Redesigning a minibinder against a glutamine amidotransferase-like protein

The target was a type 1 glutamine amidotransferase-like domain-containing protein from Actinomycetota.

Target sequence: MAGPIALVGSGEYTDAMFDVDKHLLDGRPRRYVQIPTAAAPEGDGSLNHWISLGRRHAEKLDAEPVPLVVRTREDAEDPAFVEQLTAEAPGLIYFSGGNPLYVTETFRDTKLWAAIVQLWENGTALAGCSAGAMAFGGWVPDIRHPTKAGAPGLGLVPGLRVLPHFDKFLGRMPNLMLRPLLRPREGMRIVGIDEDTALVGDGHEWTVWGRSQVWLLDDGHRQGIPSGSAVTL

Starting binder sequence: DEALRYLLSQDVSPERRRLLERLEEIMRRQGPSDNRYALAIFFAWYAEEHGVSDEDFREFVDAVAADDESLDRILSRYLGPYF

A model of the two together, with the target as the first chain:
């Protein structure tokens, strides 16, 4: 039976997401794998910062922090990383934010991504925040080259396109101006996820957790789904 | 089309208004491009919302006119915090 999936708008490794992360770990091994790959283009300083935050947060959750510092596609194909991940099954694997295209292309069709999916199919919880949440969906932009087309996501949840930080970013735009950015993509729903808010579920049935709302975006309209509510996507 | 008219209807400085009018003319002259149009509208809104200076906004308008990689470089400066 597959584990839960969390798509997080912001707040990875903070108190705002403590209850979500506790829920994801409940009934699972207390090994909390942290994957900072989306931040790799920012350099080792940023990677070390994410690792430090993840370690402290795992300790607050009474879980063993397991930093899996995948920097490149070559790392994601390296059997040593696969062994580090799979030697003892983790309870939660967490992708933090940064560059959504970079993390997507680093993991796409790699041995490590295949191993992650297999663990998830066997009950491991998966979470992605910001760029990590986007990467789990069906499509990601190239934030270094915004005029370019972007690419397909990793497809854990292929029917969704995630807009993180929604209340602080794109959700502030009038619908008239937002609509051209949200060109329809075949078979995908677009969801905005506010800061410190998560969509937690099995890939089909979801519950909203956290401070604010998840927004279903449909051709110039927005439907807000408050924390505590269930939604089928 | 309607989005730039919305921005021009707002109470903006005279210099910002001139730059928005120039942006509209450049985009009309270059013709439609889904990504470029959407991103230009996004940044015109973003710049007003976040107080981007008229000098930096002029740099953006010049990048739209140039229709080269400079537009990507300028836009990417502002996107990082949201990902």
């Amino acid at each position: 039976m597959a584990g839960p999936i969390a798509l997080v708008g912001s707040g990875e490794y903070t108190d705002a997401m403590f209850d979500v992360d506790k829920h994801l770990l409940d009934g699972r091994p207390r090994r909390y794998v942290q994957i900072p790959t989306a931040a790799a283009p920012e350099g080792d300083g940023s990677l070390n910062h994410w690792i430090s935050l993840g370690r402290r947060h795992a300790e607050k959750l009474d879980a063993e922090p397991v930093p899996l510092v995948v920097r490149t596609r070559e790392d994601a194909e390296d059997p040593a990383f696969v062994e580090q991940l799979t030697a003892e099954a983790p309870g939660l694997i967490y992708f933090s934010g940064g560059n959504p295209l970079y993390v997507t292309e680093t993991f796409r069709d790699t041995k490590l991504w295949a191993a992650i999916v297999q663990l998830w199919e066997n009950g491991t919880a998966l979470a992605g925040c910001s760029a990590g949440a986007m990467a789990f969906g069906g499509w990601v932009p190239d934030i270094r080259h915004p005029t370019k087309a972007g690419a397909p996501g990793l497809g854990l949840v292929p029917g969704l396109r995630v807009l993180p930080h929604f209340d602080k970013f794109l959700g502030r735009m009038p619908n008239l101006m937002l609509r051209p950015l949200l060109r329809p993509r075949e078979g995908m729903r677009i969801v905005g996820i506010d800061e410190d808010t998560a969509l937690v579920g099995d890939g089909h049935e979801w519950t909203v957790w956290g401070r604010s709302q998840v927004w279903l975006l449909d051709d110039g309209h927005r439907q807000g789904i408050p924390s505590g509510s269930a939604v089928t996507l | 089309d309607e989005a730039l008219r919305y921005l021009l209807s707002q109470d903006v400085s005279p210099e910002r208004r001139r730059l928005l009018e120039r942006l509209e003319e450049i985009m009309r002259r270059q013709g439609p491009s889904d990504n470029r149009y959407a991103l230009a509208i996004f940044f015109a809104w973003y710049a007003e919302e976040h107080g981007v200076s008229d000098e930096d906004f002029r740099e953006f308008v010049d990048a739209v006119a140039a229709d080269d990689e400079s537009l990507d470089r300028i836009l990417s400066r502002y996107l990082g915090p949201y990902f």

All structures and binding effects described here were computed, not measured.

1. The first round combined D34P+S76A+L79I. In the binder, Asp34 on helix 3 touched target Arg183, while on helix 5 Ser76 met target Arg144 and Leu79 met target Ile143 and Pro146. Checked in silico, this looked like an upgrade and became the parent sequence. Ile79 traded target Pro146 for Phe169, Ala76 kept its contact, Pro34 only grazed Arg183, and binder Phe83 gained a backbone hydrogen bond to target Ser130. No replacement could be credited alone.

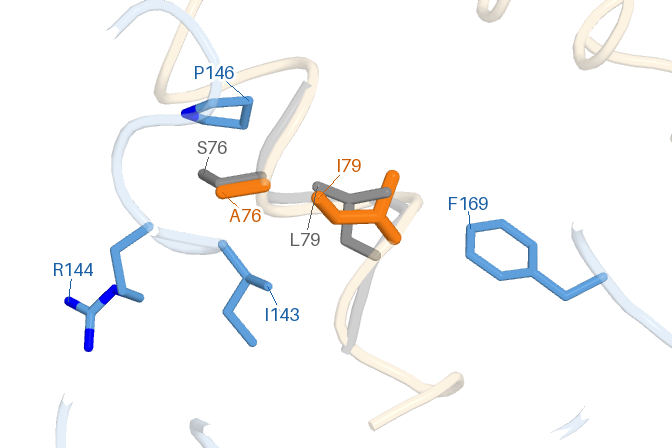
L79I and S76A (old side chains gray, new orange) with target Ile143, Arg144, Pro146 and Phe169 (blue). Dashes in these pictures mark polar contacts in a single prediction; only those that persist from model to model count as bonds in the text.

2. Y46F removed the hydroxyl from a helix 3 tyrosine that had no lasting target contact. When it was modeled, the complex was essentially unaffected, and the parent stayed. Phe46 reached target Phe169, but this aromatic contact apparently added little.

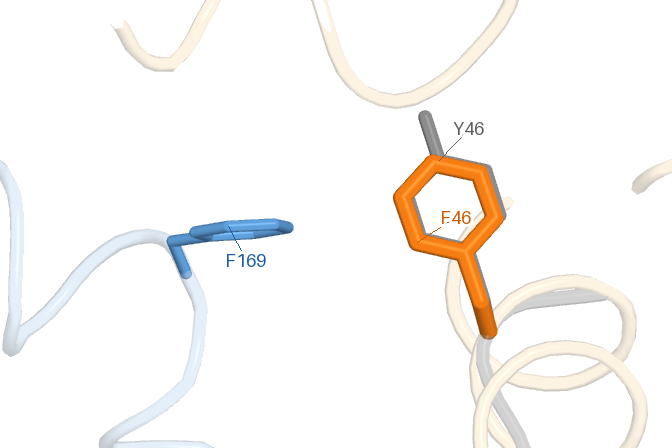
Y46F with target Phe169.

3. P32L+P34D+I79L changed a loop proline outside the interface and reverted Pro34, near target Arg183, and Ile79, against target Ile143 and Phe169. It likely tied with the parent on binding and was not kept. Leu79 added target Pro146, while Leu32 and Asp34 made no persistent contact. Either leucine or isoleucine seemed acceptable at 79.

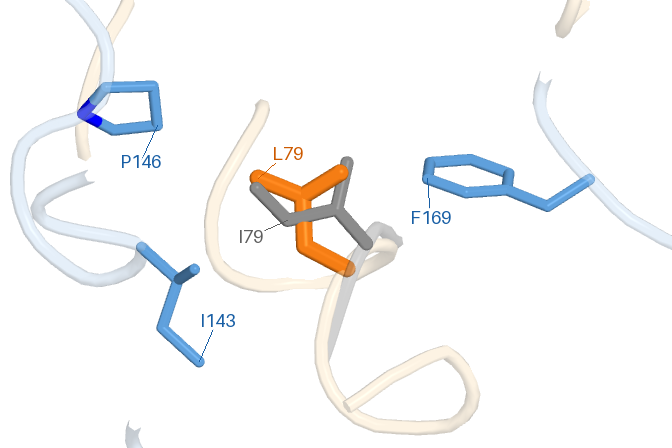
I79L with target Ile143, Pro146 and Phe169.

4. Before A3G+A38R+D72E, Ala3 on helix 1 grazed target Leu176 and Met177, and Ala38 on helix 3 touched target Pro180 and Leu181. Asp72 on helix 5 lay along the target's His145–Thr147 loop, hydrogen bonding to the backbone and side chain of Thr147. In this variant, the predicted interaction was preserved, and the parent stayed. Glu72 kept those bonds. Arg38 hydrogen bonded to the Pro180 backbone but approached target Arg183, whose like charge may have offset any gain.

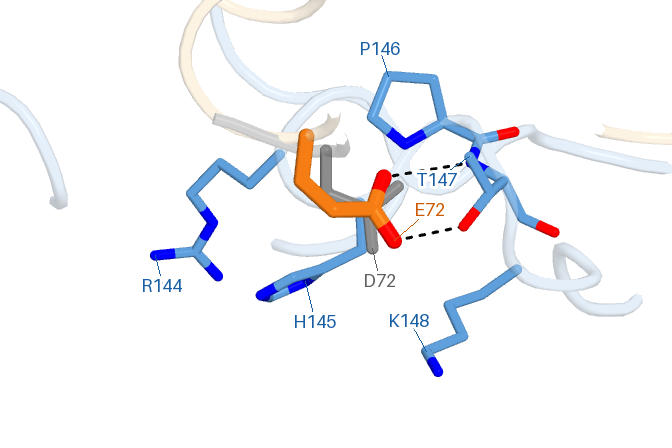
D72E with target Arg144 through Lys148.

5. A38M+A76F+F83W enlarged Ala38, on target Pro180 and Leu181, Ala76, on target Arg144, and the terminal Phe83. That phenylalanine nestled among target Pro100, Met134, Ile143 and Phe169, with backbone hydrogen bonds to target Gly98, Ser130 and Ala131. Predicted affinity fell far below the parent's. Met38 kept its contacts and Phe76 added Ile143. Trp83 reached target Leu163 and Leu170 but lost Pro100 and the Gly98 and Ala131 bonds. The larger ring may have displaced the terminus, though it was not tested alone.

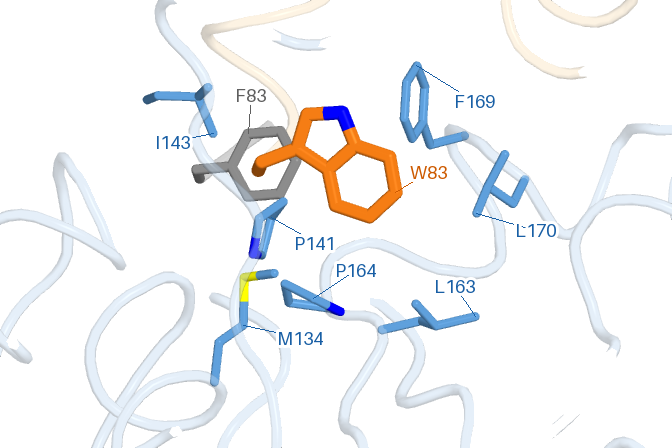
F83W with target residues including Met134, Ile143, Leu163, Phe169 and Leu170.

6. F42I+W45M+D72N altered the loop-binding Asp72 and two helix 3 aromatics: Phe42, against target Phe169, Leu170, Met173 and Leu181, and Trp45, over target Arg172, Met173, Pro174 and Met177. In silico, it looked like a large downgrade. Ile42 lost Met173, Met45 lost Arg172 and Pro174, and Asn72 kept its hydrogen bonds. Reduced hydrophobic coverage was a plausible cause, although the missing charge could also have mattered.

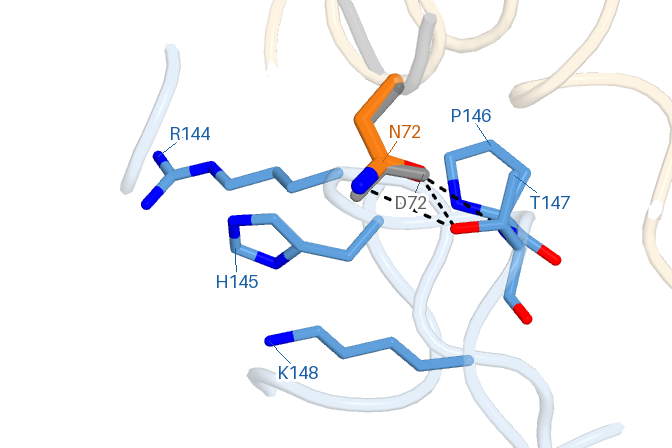
D72N with target Arg144 through Lys148.

7. L39D replaced a helix 3 leucine resting on target Pro146 and Thr147. When it was modeled, the complex was greatly destabilized. Asp39 kept only Thr147, and a new salt bridge from binder Asp72 to target Lys148 did not compensate. Stripping water from a carboxylate beside the nonpolar proline ring was probably costly.

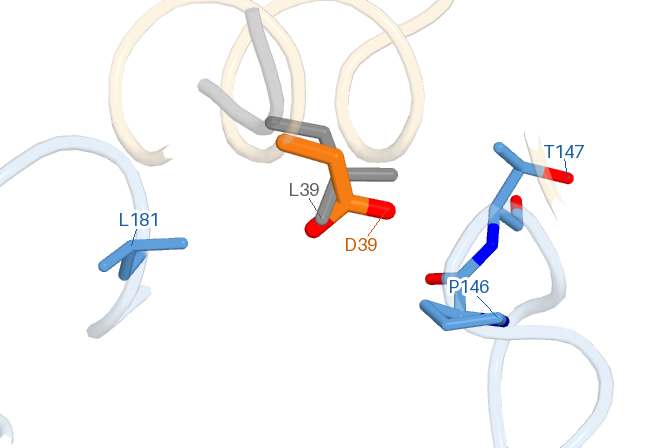
L39D with target Pro146, Thr147 and Leu181.

8. I79V shortened the helix 5 side chain touching target Ile143 and Phe169. Against the parent sequence, it likely lost on binding. Val79 retained only Phe169, suggesting that valine was too short to span both hydrophobic partners.

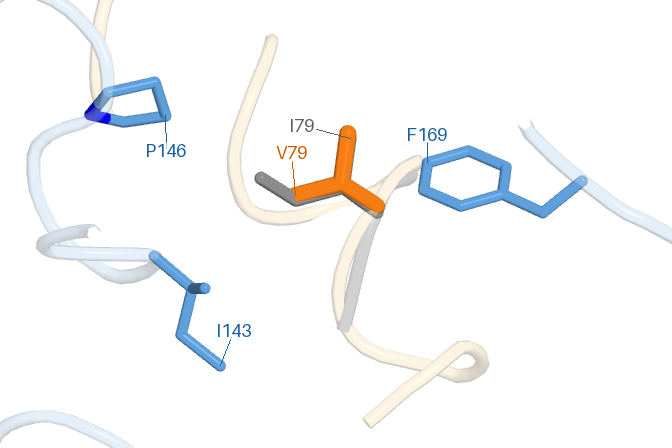
I79V with target Ile143, Pro146 and Phe169.

9. L71Y replaced a helix 5 leucine next to target Thr147. In this variant, the computed interaction was preserved, and the parent stayed. Tyr71 still met Thr147, now joined by binder Asp68. The site seemed to accommodate a ring without rewarding it.

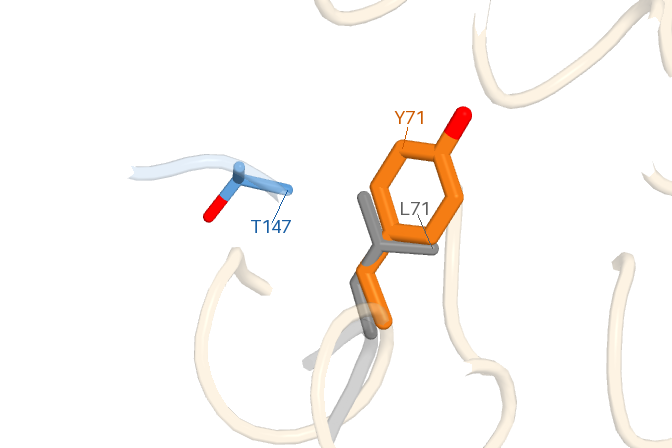
L71Y with target Thr147.

10. L75V trimmed the helix 5 leucine lying against target Pro146. Predicted affinity improved, and this became the parent sequence. Val75 kept that contact, while binder Tyr6, Tyr37 and Tyr82 gained target Pro174, Pro180 and His165, respectively, and binder Phe83 lost its bond to target Ser130. The smaller side chain may have let the binder settle more closely.

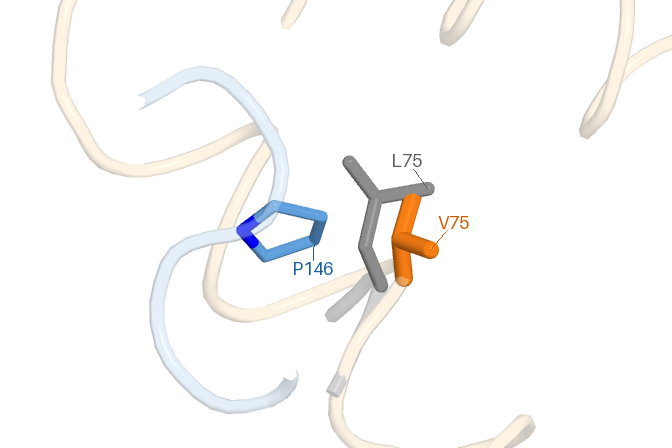
L75V with target Pro146.

11. L7R put a charge on helix 1, where Leu7 touched target Met177. Checked in silico, it looked like a downgrade. Arg7 still reached Met177, but binder Tyr82 lost target His165. The nonpolar methionine probably suited leucine better.

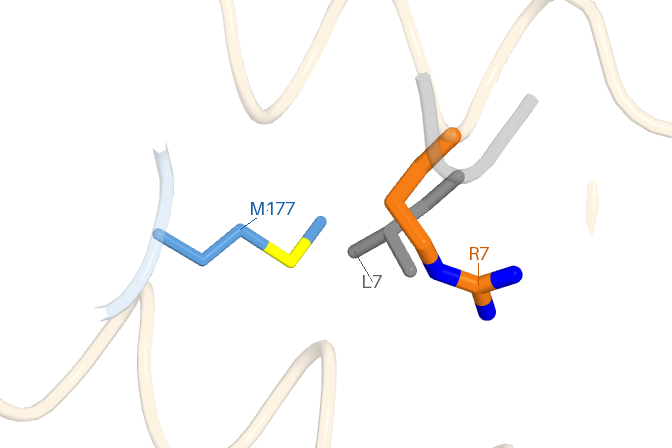
L7R with target Met177.

12. W45G+I79L+Y82F changed Trp45, over target Arg172 through Pro174 and Met177, Ile79, on target Ile143 and Phe169, and Tyr82 in the binder's tail, on target His165 and Phe169. When modeled, the complex was destabilized. Gly45 only skimmed Met173 and Met177, while Leu79 added target Pro146 and Phe82 added target Lys168. Losing the broad indole surface probably outweighed these additions.

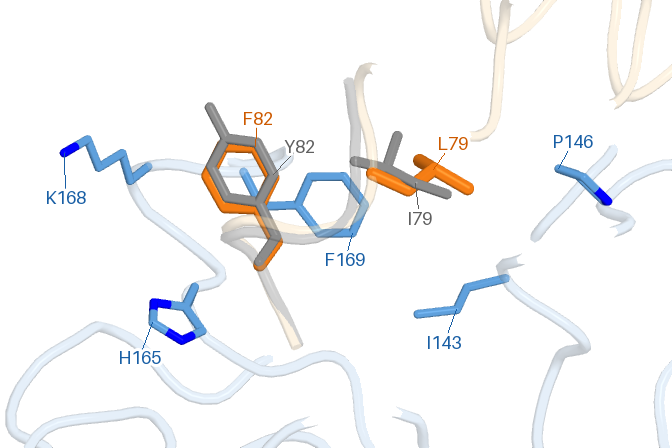
Y82F and I79L with target Ile143, Pro146, His165, Lys168 and Phe169.

13. D72E, now alone, lengthened the aspartate hydrogen bonded to target Thr147. Against the parent, it likely lost heavily on binding. Glu72 kept the bonds, but binder Leu71, Val75 and Ala76 all lost contact with the target loop, as though helix 5 had been pushed away. Its tolerance in round 4 may have depended on Leu75 or the accompanying replacements.

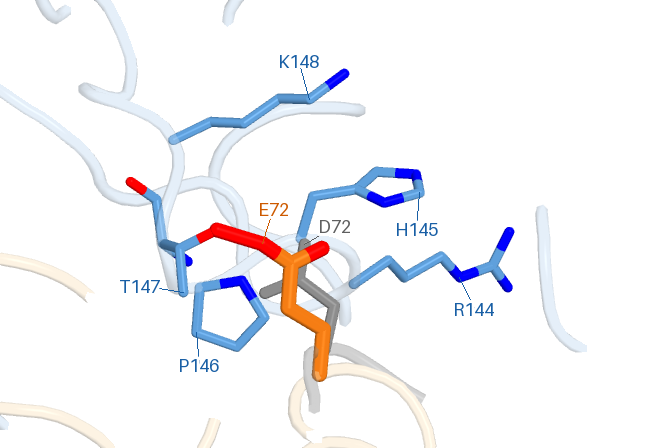
D72E with target Arg144 through Lys148.

14. R36I+P81L+Y82F replaced Arg36 on helix 3, touching target Thr147, and two tail residues: Pro81, grazing target His165, and Tyr82, on target His165 and Phe169. In this variant, the predicted interaction was greatly weakened. Ile36 scarcely reached Thr147, Leu81 made no lasting contact, and Phe82 traded His165 for target Lys168. Binder Phe83 lost its backbone bond to target Ala131, so removing the proline may have loosened the tail, although no replacement was isolated.

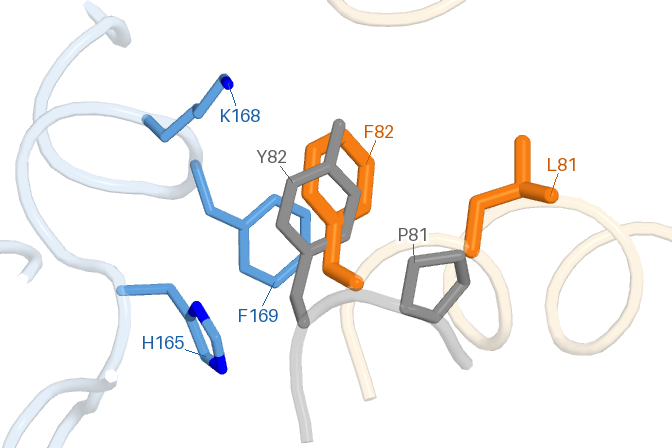
Y82F and P81L with target His165, Lys168 and Phe169.

15. W45G alone removed the helix 3 indole covering target Arg172, Met173, Pro174 and Met177. Predicted affinity dropped far below the parent's. No reliable bound structure emerged, so new contacts could not be assigned. Glycine probably sacrificed both hydrophobic burial and helix stability.

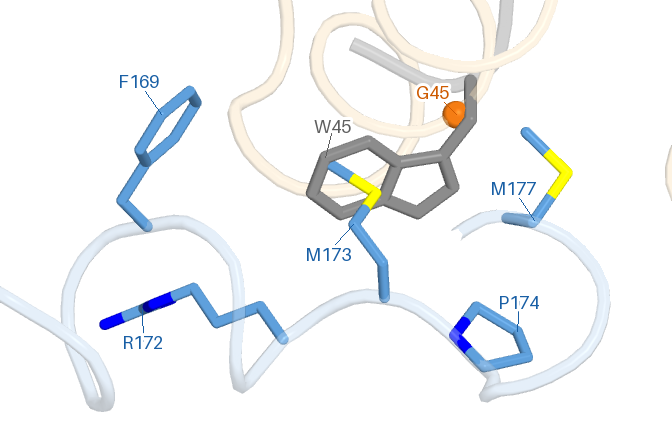
W45G with target Phe169, Arg172, Met173, Pro174 and Met177.

16. In L8R+Y37V+Y78H, only Tyr37 on helix 3 had a consistent partner, target Pro180, unlike Leu8 on helix 1 and Tyr78 on helix 5. In silico, it looked like a large downgrade. None of the new residues engaged the target. The lost Pro180 contact hardly explained so great a drop, and the binder's own fold may have suffered.

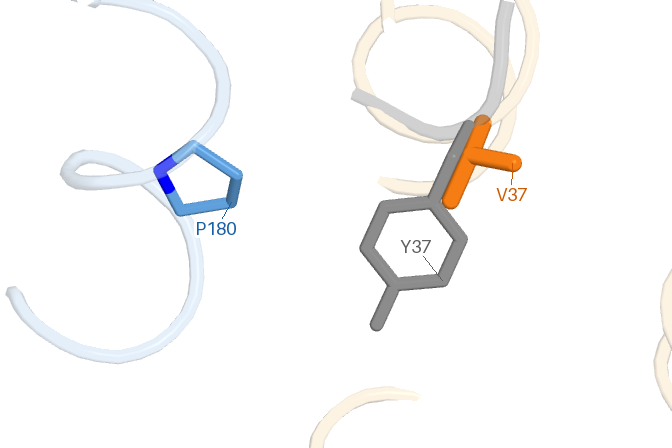
Y37V with target Pro180.

17. E2D+Y37H+I79M changed Glu2 on helix 1, against target Leu176, Tyr37, against target Pro180, and Ile79, against target Ile143 and Phe169. When modeled, the complex was destabilized. Asp2 only brushed Leu176, His37 left Pro180, and Met79 kept just Phe169. Several small packing losses may have added up.

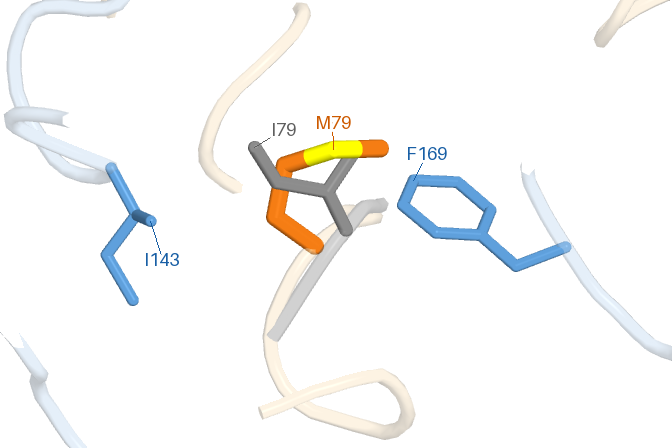
I79M with target Ile143 and Phe169.

18. P34Q+R36S+I41F altered helix 3, where Pro34, Arg36 and Ile41 touched target Arg183, Thr147 and Met177, respectively. Against the parent, it likely lost on binding by a wide margin. Gln34 and Ser36 made only glancing contacts, and Phe41 no lasting one. The helix may have seated less well, but the cause could not be narrowed to one replacement.

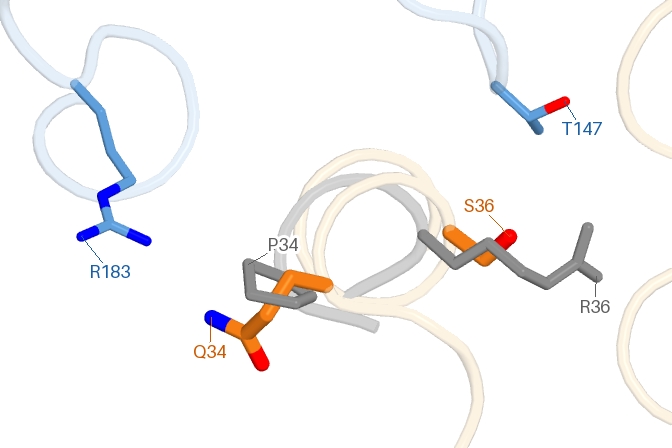
P34Q and R36S with target Thr147 and Arg183.

The best design came from round 10, carried D34P+L75V+S76A+L79I, and was predicted to bind better than the start, with a confidently modeled interface.

Final binder sequence: DEALRYLLSQDVSPERRRLLERLEEIMRRQGPSPNRYALAIFFAWYAEEHGVSDEDFREFVDAVAADDESLDRIVARYIGPYF

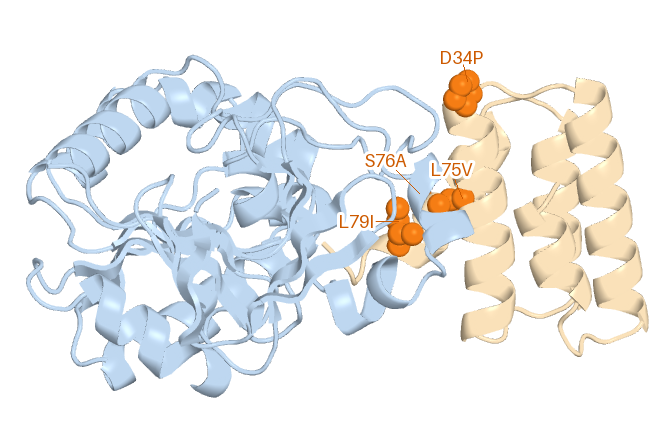
The final complex, with the target pale blue, the binder pale orange and the changed side chains as orange spheres.

The predictions favored a largely hydrophobic binder face. Aromatic Phe42 and Trp45 covered the target surface around Met173, nonpolar Leu7 met target Met177, and Phe83 combined a buried ring with backbone hydrogen bonds. At the target's Pro146–Thr147 loop, they favored binder leucine at 39, compact valine at 75 and a short, hydrogen-bonding aspartate at 72. Binder position 79 suited isoleucine or leucine spanning target Ile143 and Phe169.

They disfavored the charges tried at binder positions 7 and 39, glycine at 45, valine at 79, and Glu72 alongside Val75. Combined replacements also cautioned, less conclusively, against enlarging Phe83 or disturbing Pro81 and the helix 3 contacts at 36, 37 and 41.